Fitting a nanobody to a greasy, acidic patch on a glutaredoxin domain

Some protein surfaces ask for two things at once. This one sets an oily patch and a tight loop containing glycine, cysteine and proline among several acidic side chains. A binder needs flat, greasy groups for the first and polar or positive groups for the second, all packed closely enough that neither spoils the other. The target is a glutaredoxin domain-containing protein, from a family known for redox chemistry at a cysteine-containing active site. The binder is a nanobody, numbered here sequentially along its chain. Every structure and every outcome below is computed; none has been measured at the bench.

Target sequence: MNKTPIVFSMEGCPHCDNLKKQLKERKIDFIEKDVDKKENEVLYESFSKKVDSTYLPAVLIGKKAFIAEKSYKTIDQAVDIIESYLQELSHRENR
Starting nanobody: QVQLVESGGGLVQTGDSLRLSCAASGRTDDIEHMGWFRQAPGKERELVAAINTRVGATYYADFAKGRFTISRDNAKNMLYLRMSSLKPEDTAVYYCAARLDSSFSTDSEDYDYWGQGTQVTVSS

Predicted complex (target, then binder):
């Protein structure tokens, strides 16, 4: 896996906790960006404007975004499509 | 030293839309999160939706996701909750709340300032 997922989240957000828990259960590494921290504000504002969504959690892998109510409706669905996308990327890079 | 005043509640029919407003005044620069809570008779106060005032990131409870939209007008210090596809189960007193801590919380005990509440009643 050459592209590490970026997870935009807030501490104490139940949906965010569920996503992170399920990613860990599937042994998917990710970088967490807490949107309540000042160092992440510019990155998150740029991302949220580009995707036209403020829903949390949100996942960015390369240029592809996974966003509630646009890409998925449940965290279970989100984790499934993220895993599938990462497997697709791994196959491309191995060839 | 923050005052919050809700408005926009009322009696509506199942399937209707309604927009709640919350005017914030006083020392509003310190507010890091704002949210809408609701409390139905005999139930605990529960978070409906919240917004980070710096970057506008939003959280929604499962029952609100897809039906309700939280938004904020920073220049006017206004918080809004647009509610659509209303159901009798949405009947409650709705409260605007503000949190000074930079960390997020879903617990009503962690919010520092509260409005008086506005009643929303959804008939079948």
């Amino acid at each position: 896996m050459n592209k590490t997922p970026i997870v935009f989240s807030m501490e104490g957000c139940p949906h965010c906790d569920n996503l992170k828990k399920q990613l860990k259960e599937r042994k998917i590494d990710f970088i967490e960006k807490d949107v309540d921290k000042k160092e992440n504000e510019v990155l998150y504002e740029s991302f949220s404007k580009k995707v036209d969504s403020t829903y949390l959690p949100a996942v960015l892998i390369g240029k592809k975004a996974f966003i509630a109510e646009k890409s998925y409706k449940t965290i279970d669905q989100a984790v499934d499509i993220i895993e599938s996308y990462l497997q697709e990327l791994s196959h491309r890079e191995n060839r | 030293q923050v005052q919050l005043v809700e408005s926009g509640g009322g009696l509506v029919q199942t399937g209707d839309s309604l927009r709640l407003s919350c005017a914030a005044s006083g020392r509003t620069d310190d507010i890091e999160h704002m949210g809408w809570f609701r409390q139905a008779p005999g139930k605990e106060r529960e978070l409906v939706a919240a917004i980070n005032t710096r970057v506008g990131a939003t959280y929604y409870a499962d029952f609100a996701k897809g039906r309700f939209t939280i938004s904020r007008d920073n220049a006017k210090n206004m918080l809004y909750l647009r509610m659509s596809s209303l159901k009798p189960e949405d009947t409650a007193v709705y409260y605007c709340a503000a949190r000074l801590d930079s960390s997020f919380s879903t617990d009503s005990e962690d919010y520092d300032y509260w409005g008086q509440g506005t009643q929303v009643t959804v008939s079948s």

In the starting model, the nanobody's second loop (CDR2) does much of the work. V55 and A57 pack around the target's Y44, with V55 also touching E41 and E45 and A57 reaching L56. T58 hydrogen-bonds with T54 and L56, and Y59 covers C13, P14 and H15. H33 in CDR1 and N52 in CDR2 each hydrogen-bond to D36. From CDR3, F104 sits on M10, G12 and C13, while T106 rests on P14. This design is the first running best.

The first mutant was G56D, in CDR2. Introducing it was predicted to lower binding to the target sharply. G56 had made only slight contact with the target's T54, and with aspartate there the model settled on no trustworthy pose. Glycine is the most flexible residue, so a likely reason is that any side chain here restricts the loop.

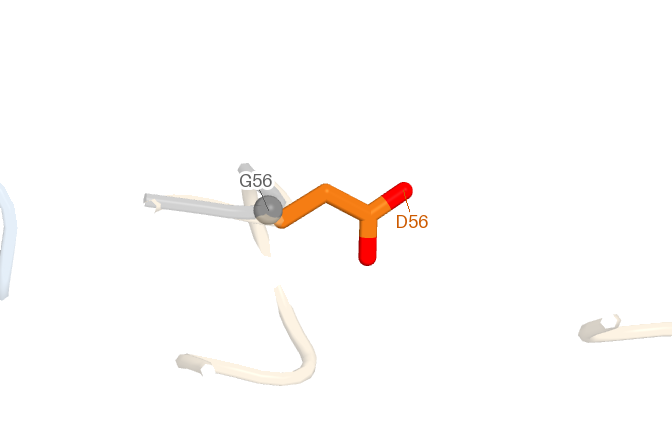
G56D, with the old side chain in gray and the new one in orange, laid onto the earlier design's pose; target residues would be blue, but none is close enough to be drawn. In every panel, a dashed line is a polar contact in that particular model; the discussion ignores those that don't recur across predictions.

Next came T106I, in CDR3. For this mutation, modelled binding was far lower than the running best's. T106 had packed on the target's P14, and the isoleucine version gave no reliable pose. A greasier side chain beside a proline looks reasonable on paper, so the contacts do not explain the result.

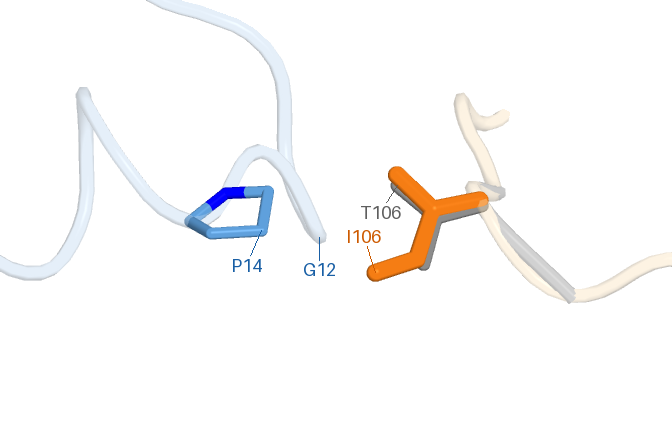
T106I laid onto the earlier design's pose, near G12 and P14 of the target.

A57V changed a small CDR2 residue that sat against the target's Y44 and L56. Once it was made, the binder was predicted to grip the target much more loosely than the running best did, and its placement could not be modelled with confidence. Valine is bulkier than alanine, so this spot may simply be too tight for it.

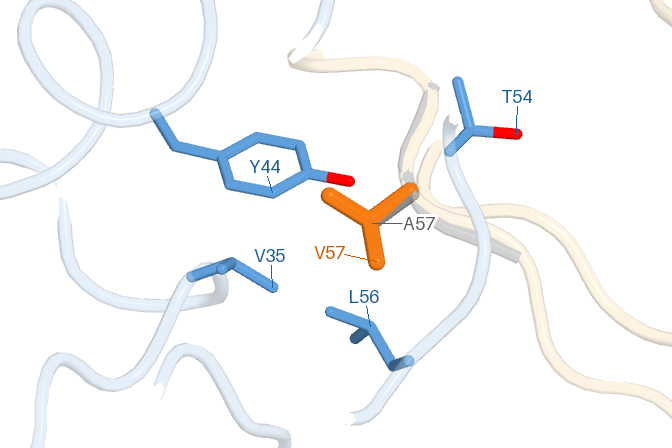
A57V laid onto the earlier design's pose, near V35, Y44, T54 and L56 of the target.

V55K put a positive charge in CDR2 where valine had packed on the target's E41, Y44 and E45. Its effect on target engagement was predicted to be a large reduction relative to the running best, again without a dependable pose. Lysine should attract the two glutamates, yet it is also much longer than valine, and that extra size may have been the problem.

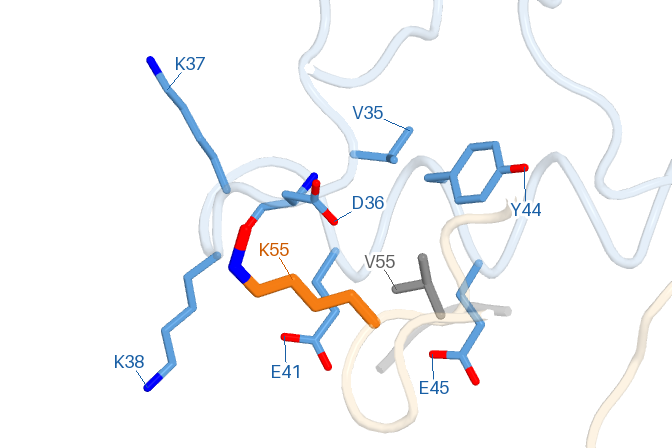
V55K beside V35, D36, K37, K38, E41, Y44 and E45 of the target.

The next mutant paired T58Y in CDR2 with S102R in CDR3. Scored against the target, the pair showed a large predicted loss in affinity. T58 had hydrogen-bonded with T54 and L56 through its backbone and with T54 through its side chain; S102 had only brushed D36. The new pose was too uncertain to read. Tyrosine's bulk may have disturbed the close pairing at T58, but the two mutations were not separated.

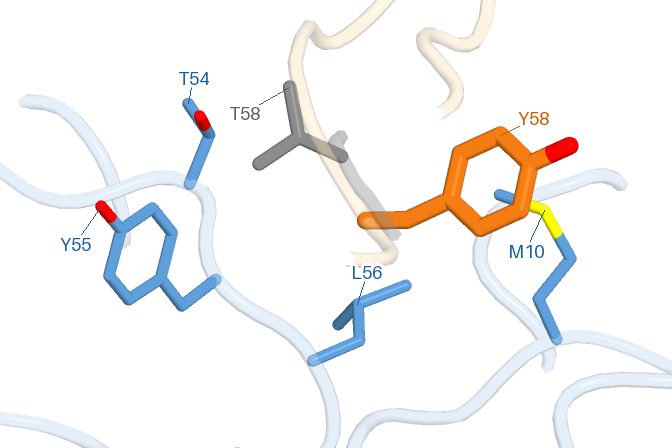
T58Y beside M10, T54, Y55 and L56 of the target.

V55L returned to the valine between E41, Y44 and E45, this time keeping the side chain greasy. Introducing it was predicted to lower binding to the target severely, and no convincing pose emerged. Leucine is only one carbon larger than valine, which hints that size matters here as well as character.

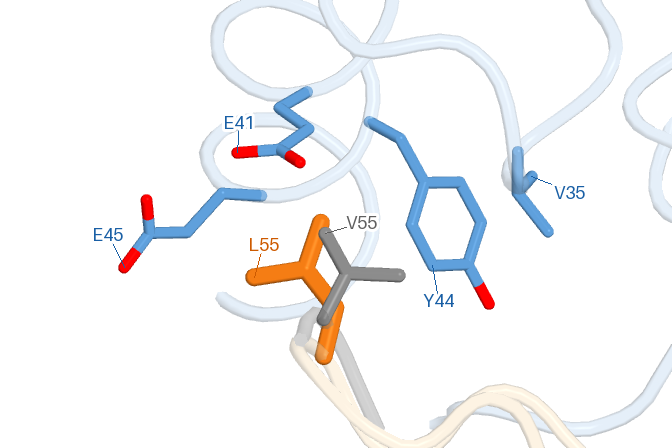
V55L beside V35, E41, Y44 and E45 of the target.

G56P placed a proline at the CDR2 glycine near the target's T54. For this mutation, binding was predicted to be far lower than the running best's, with the complex left unresolved. Proline's ring stiffens the backbone, so the loop may have lost a shape that glycine allowed.

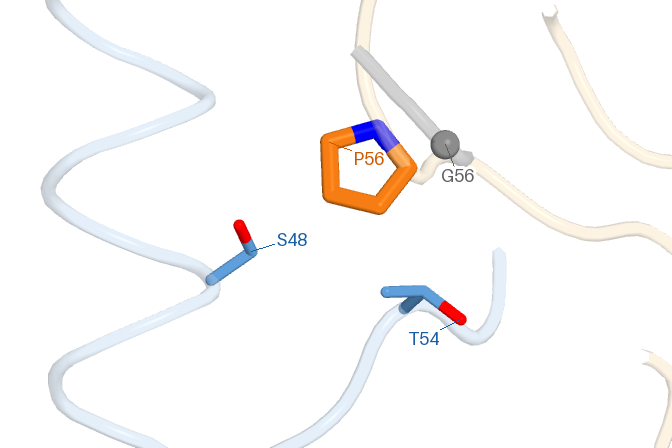
G56P beside S48 and T54 of the target.

N52R replaced the CDR2 asparagine that hydrogen-bonded to the target's D36. Once it was made, the predicted grip was much looser than the running best's, and the model could not place the binder reliably. Arginine's charge should suit D36, so charge does not explain the loss; its much greater bulk might.

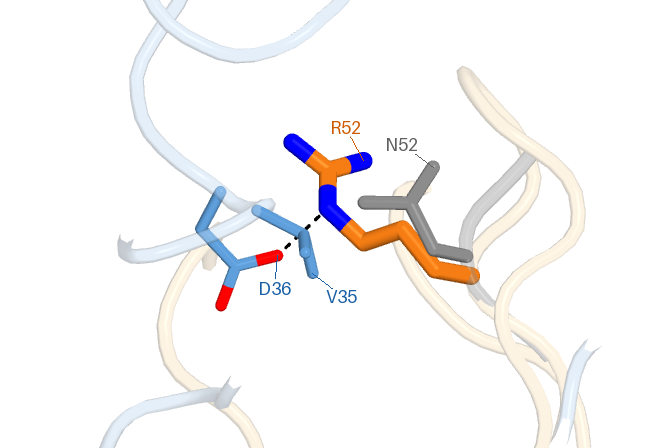
N52R beside V35 and D36 of the target.

Y59R swapped the aromatic CDR2 residue covering the target's C13, P14 and H15 for a charged one. Target engagement was predicted to fall far below that of the running best, and the pose was not credible. Arginine lacks tyrosine's aromatic ring, which probably suited this loop better.

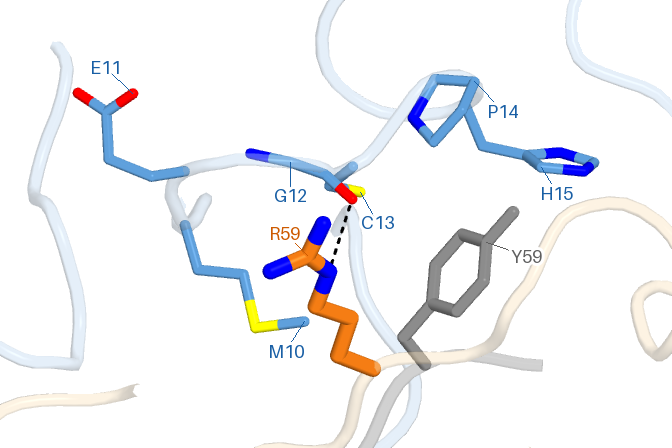
Y59R beside M10, E11, G12, C13, P14 and H15 of the target.

S103K changed a CDR3 serine that had made only glancing contact with the target's D36. Scored against the target, it gave a predicted gain in affinity. The new lysine packed on the target's E11 and formed a salt bridge with it. The simplest reading is that opposite charges now met where serine had offered little. S103K was carried forward into the new running best.

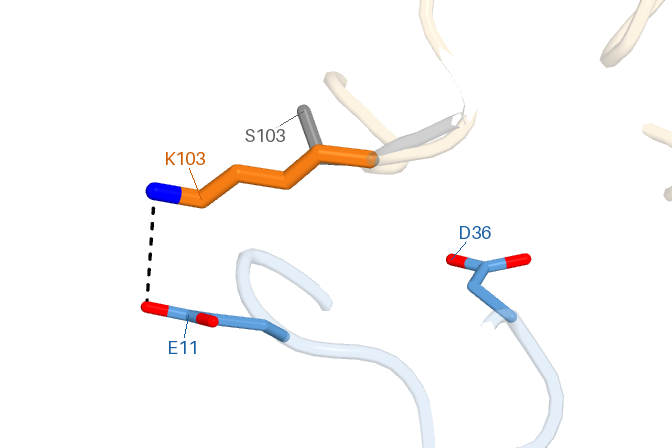
S103K beside E11 and D36 of the target.

F104L, tried on that design, altered the CDR3 phenylalanine packed on the target's M10, G12 and C13. Introducing it was predicted to lower binding drastically. Leucine held no steady contact, and the hydrogen bond from F104's backbone to D36 disappeared. Elsewhere, R54 bonded to D36's backbone, G56's backbone to T54 and D62 to H15, while R54 moved away from the like-charged K38. These apparent gains did not compensate, perhaps because leucine is smaller and has no aromatic ring to cover the loop.

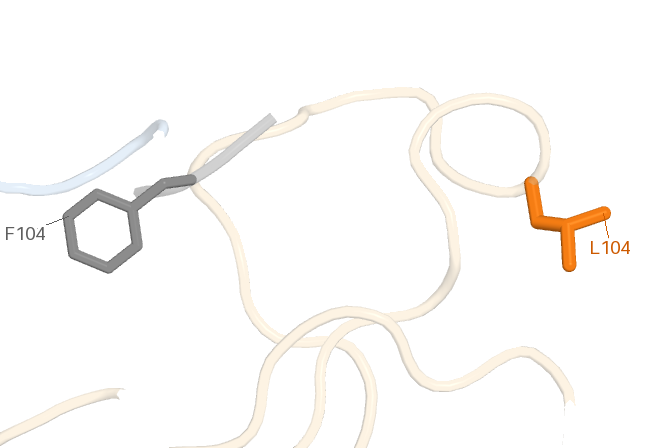
F104L, with the old binder laid onto the new pose; no target residue is close enough to be drawn.

The next mutant combined E32Y in CDR1 with T106I in CDR3. For this pair, binding to the target was predicted to be higher than the running best's. E32 had made no steady contact; Y32 hydrogen-bonded through its side chain to the backbone of D36. I106 packed on P14, as T106 had. T106I alone had fared badly on the starting design, so its effect may depend on its surroundings, and the pair's gain cannot be credited to either mutation. Both were carried forward with K103.

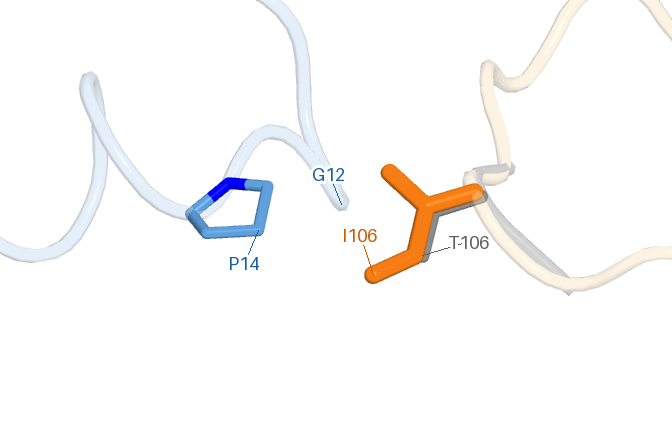
T106I beside G12 and P14 of the target.

V55H tried a polar ring at the valine touching E41, Y44 and E45. Once it was made, the binder was predicted to hold the target far more loosely than the running best did. H55 packed on V35 and hydrogen-bonded to D36, but the D36 hydrogen bonds from H33, N52 and F104's backbone were all lost. One new bond probably could not repay three.

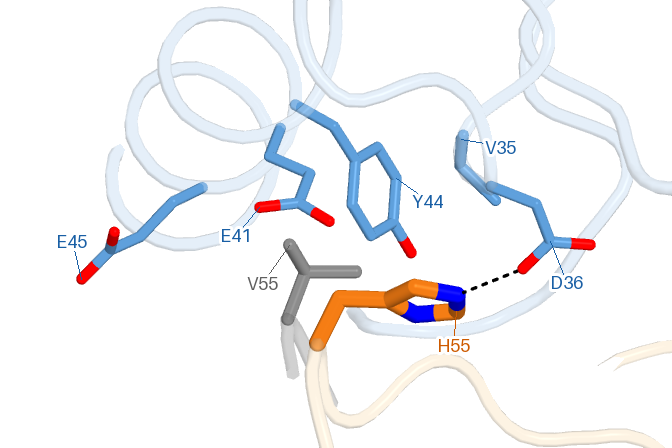
V55H beside V35, D36, E41, Y44 and E45 of the target.

V55Y and G56S came together, altering two neighbours in CDR2. Their combined effect on target engagement was predicted to be a steep drop from the running best. V55 had packed on E41, Y44 and E45, while G56 had lightly touched T54; no usable pose showed what replaced those contacts. Both new side chains are larger, which may have crowded the loop, though the pair cannot say which mattered more.

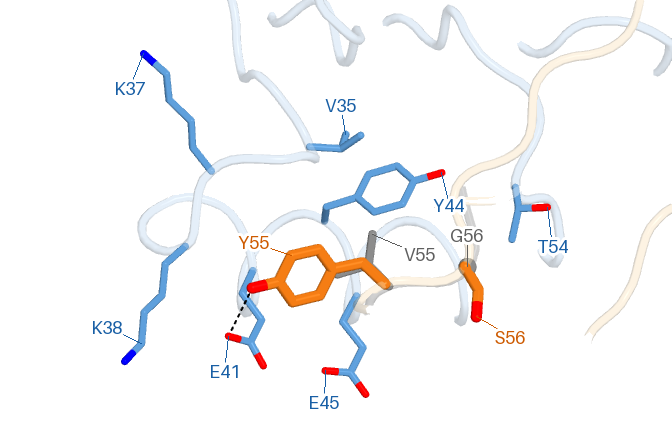
V55Y and G56S beside V35, K37, K38, E41, Y44, E45 and T54 of the target.

V55L and K103Q were then tested together. Scored against the target, they brought a large predicted loss in affinity. L55 still packed on E41 and Y44 but no longer on E45, and Q103 still packed on E11. New hydrogen bonds linked G56's backbone to T54 and D62 to H15, without rescuing the design. Glutamine lacks lysine's positive charge, a plausible cost beside E11, but the shares of the two mutations are unknown.

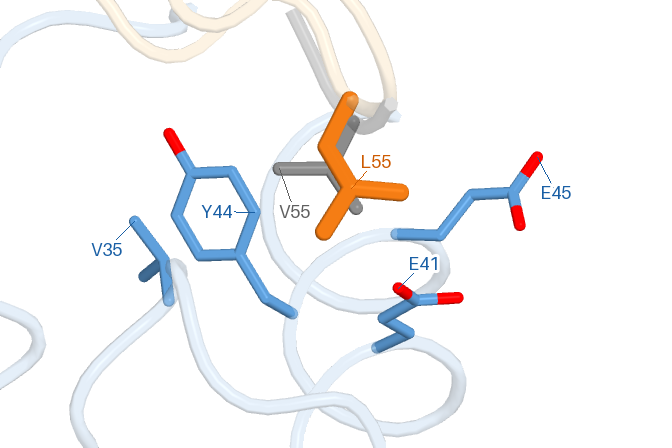
V55L beside V35, E41, Y44 and E45 of the target.

R54K and T58M made another CDR2 pair. Introducing them was predicted to lower binding to the target, though less drastically than many of the earlier mutations. K54 lay lightly against E41 and E45, just as R54 had. M58 kept the backbone pairing with T54 and L56 and packed on T54 and Y55, but lost the side-chain hydrogen bonds to T54. G56's backbone gained one to T54. Methionine cannot replace threonine's hydroxyl, a likely cost, although R54K was not tested alone.

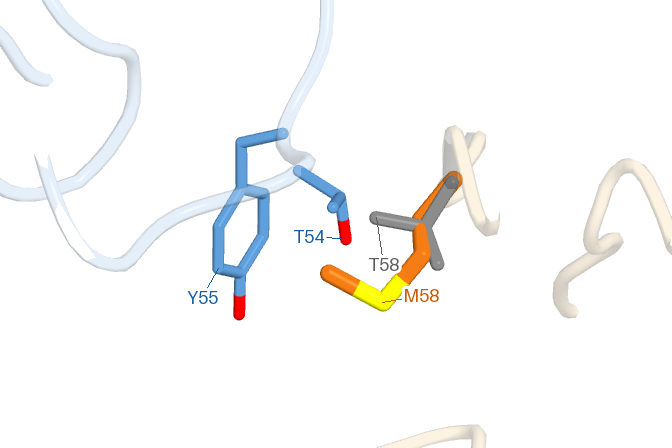
T58M beside T54 and Y55 of the target.

The overall best is therefore the starting nanobody with E32Y, S103K and T106I, predicted to bind far better than the design it came from.

Final nanobody: QVQLVESGGGLVQTGDSLRLSCAASGRTDDIYHMGWFRQAPGKERELVAAINTRVGATYYADFAKGRFTISRDNAKNMLYLRMSSLKPEDTAVYYCAARLDSKFSIDSEDYDYWGQGTQVTVSS

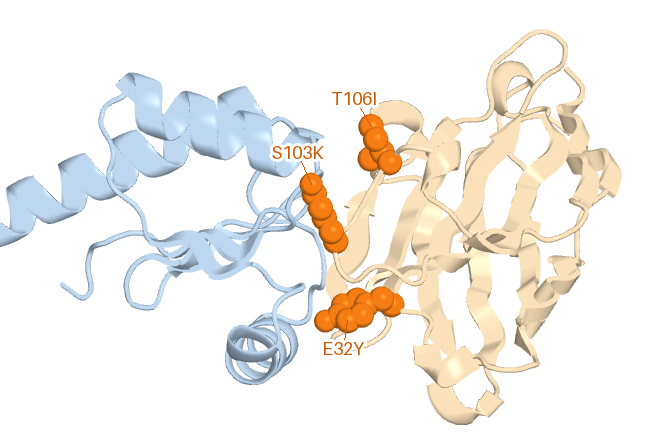
The whole final complex, with the target in pale blue, the binder in pale orange and the side chains that differ from the start as orange spheres.

What does this target want from a binder? The predictions favor a compact CDR2. Valine at 55 suits the patch around E41, Y44 and E45: lysine, leucine, histidine and tyrosine, all larger, fared much worse, some of them alongside other mutations. Keep alanine at 57 and glycine at 56. Threonine at 58 looks valuable for its hydrogen bonds to T54, though its replacements were tested only in pairs.

Aromatic side chains are favored at 59, over C13, P14 and H15, and at 104, over M10, G12 and C13. D36 is a hub for hydrogen bonds, served by N52 and H33, although H33 itself was never varied. A positive residue at 103 suits E11, but acidic neighbours do not make positive charge welcome everywhere, as V55K and N52R showed. Tyrosine at 32 and isoleucine at 106 are favored as a pair alongside K103; their separate contributions remain open. Above all, avoid adding bulk to the tight CDR2 contacts, and do not count a new hydrogen bond as progress until you have checked what was lost to make it.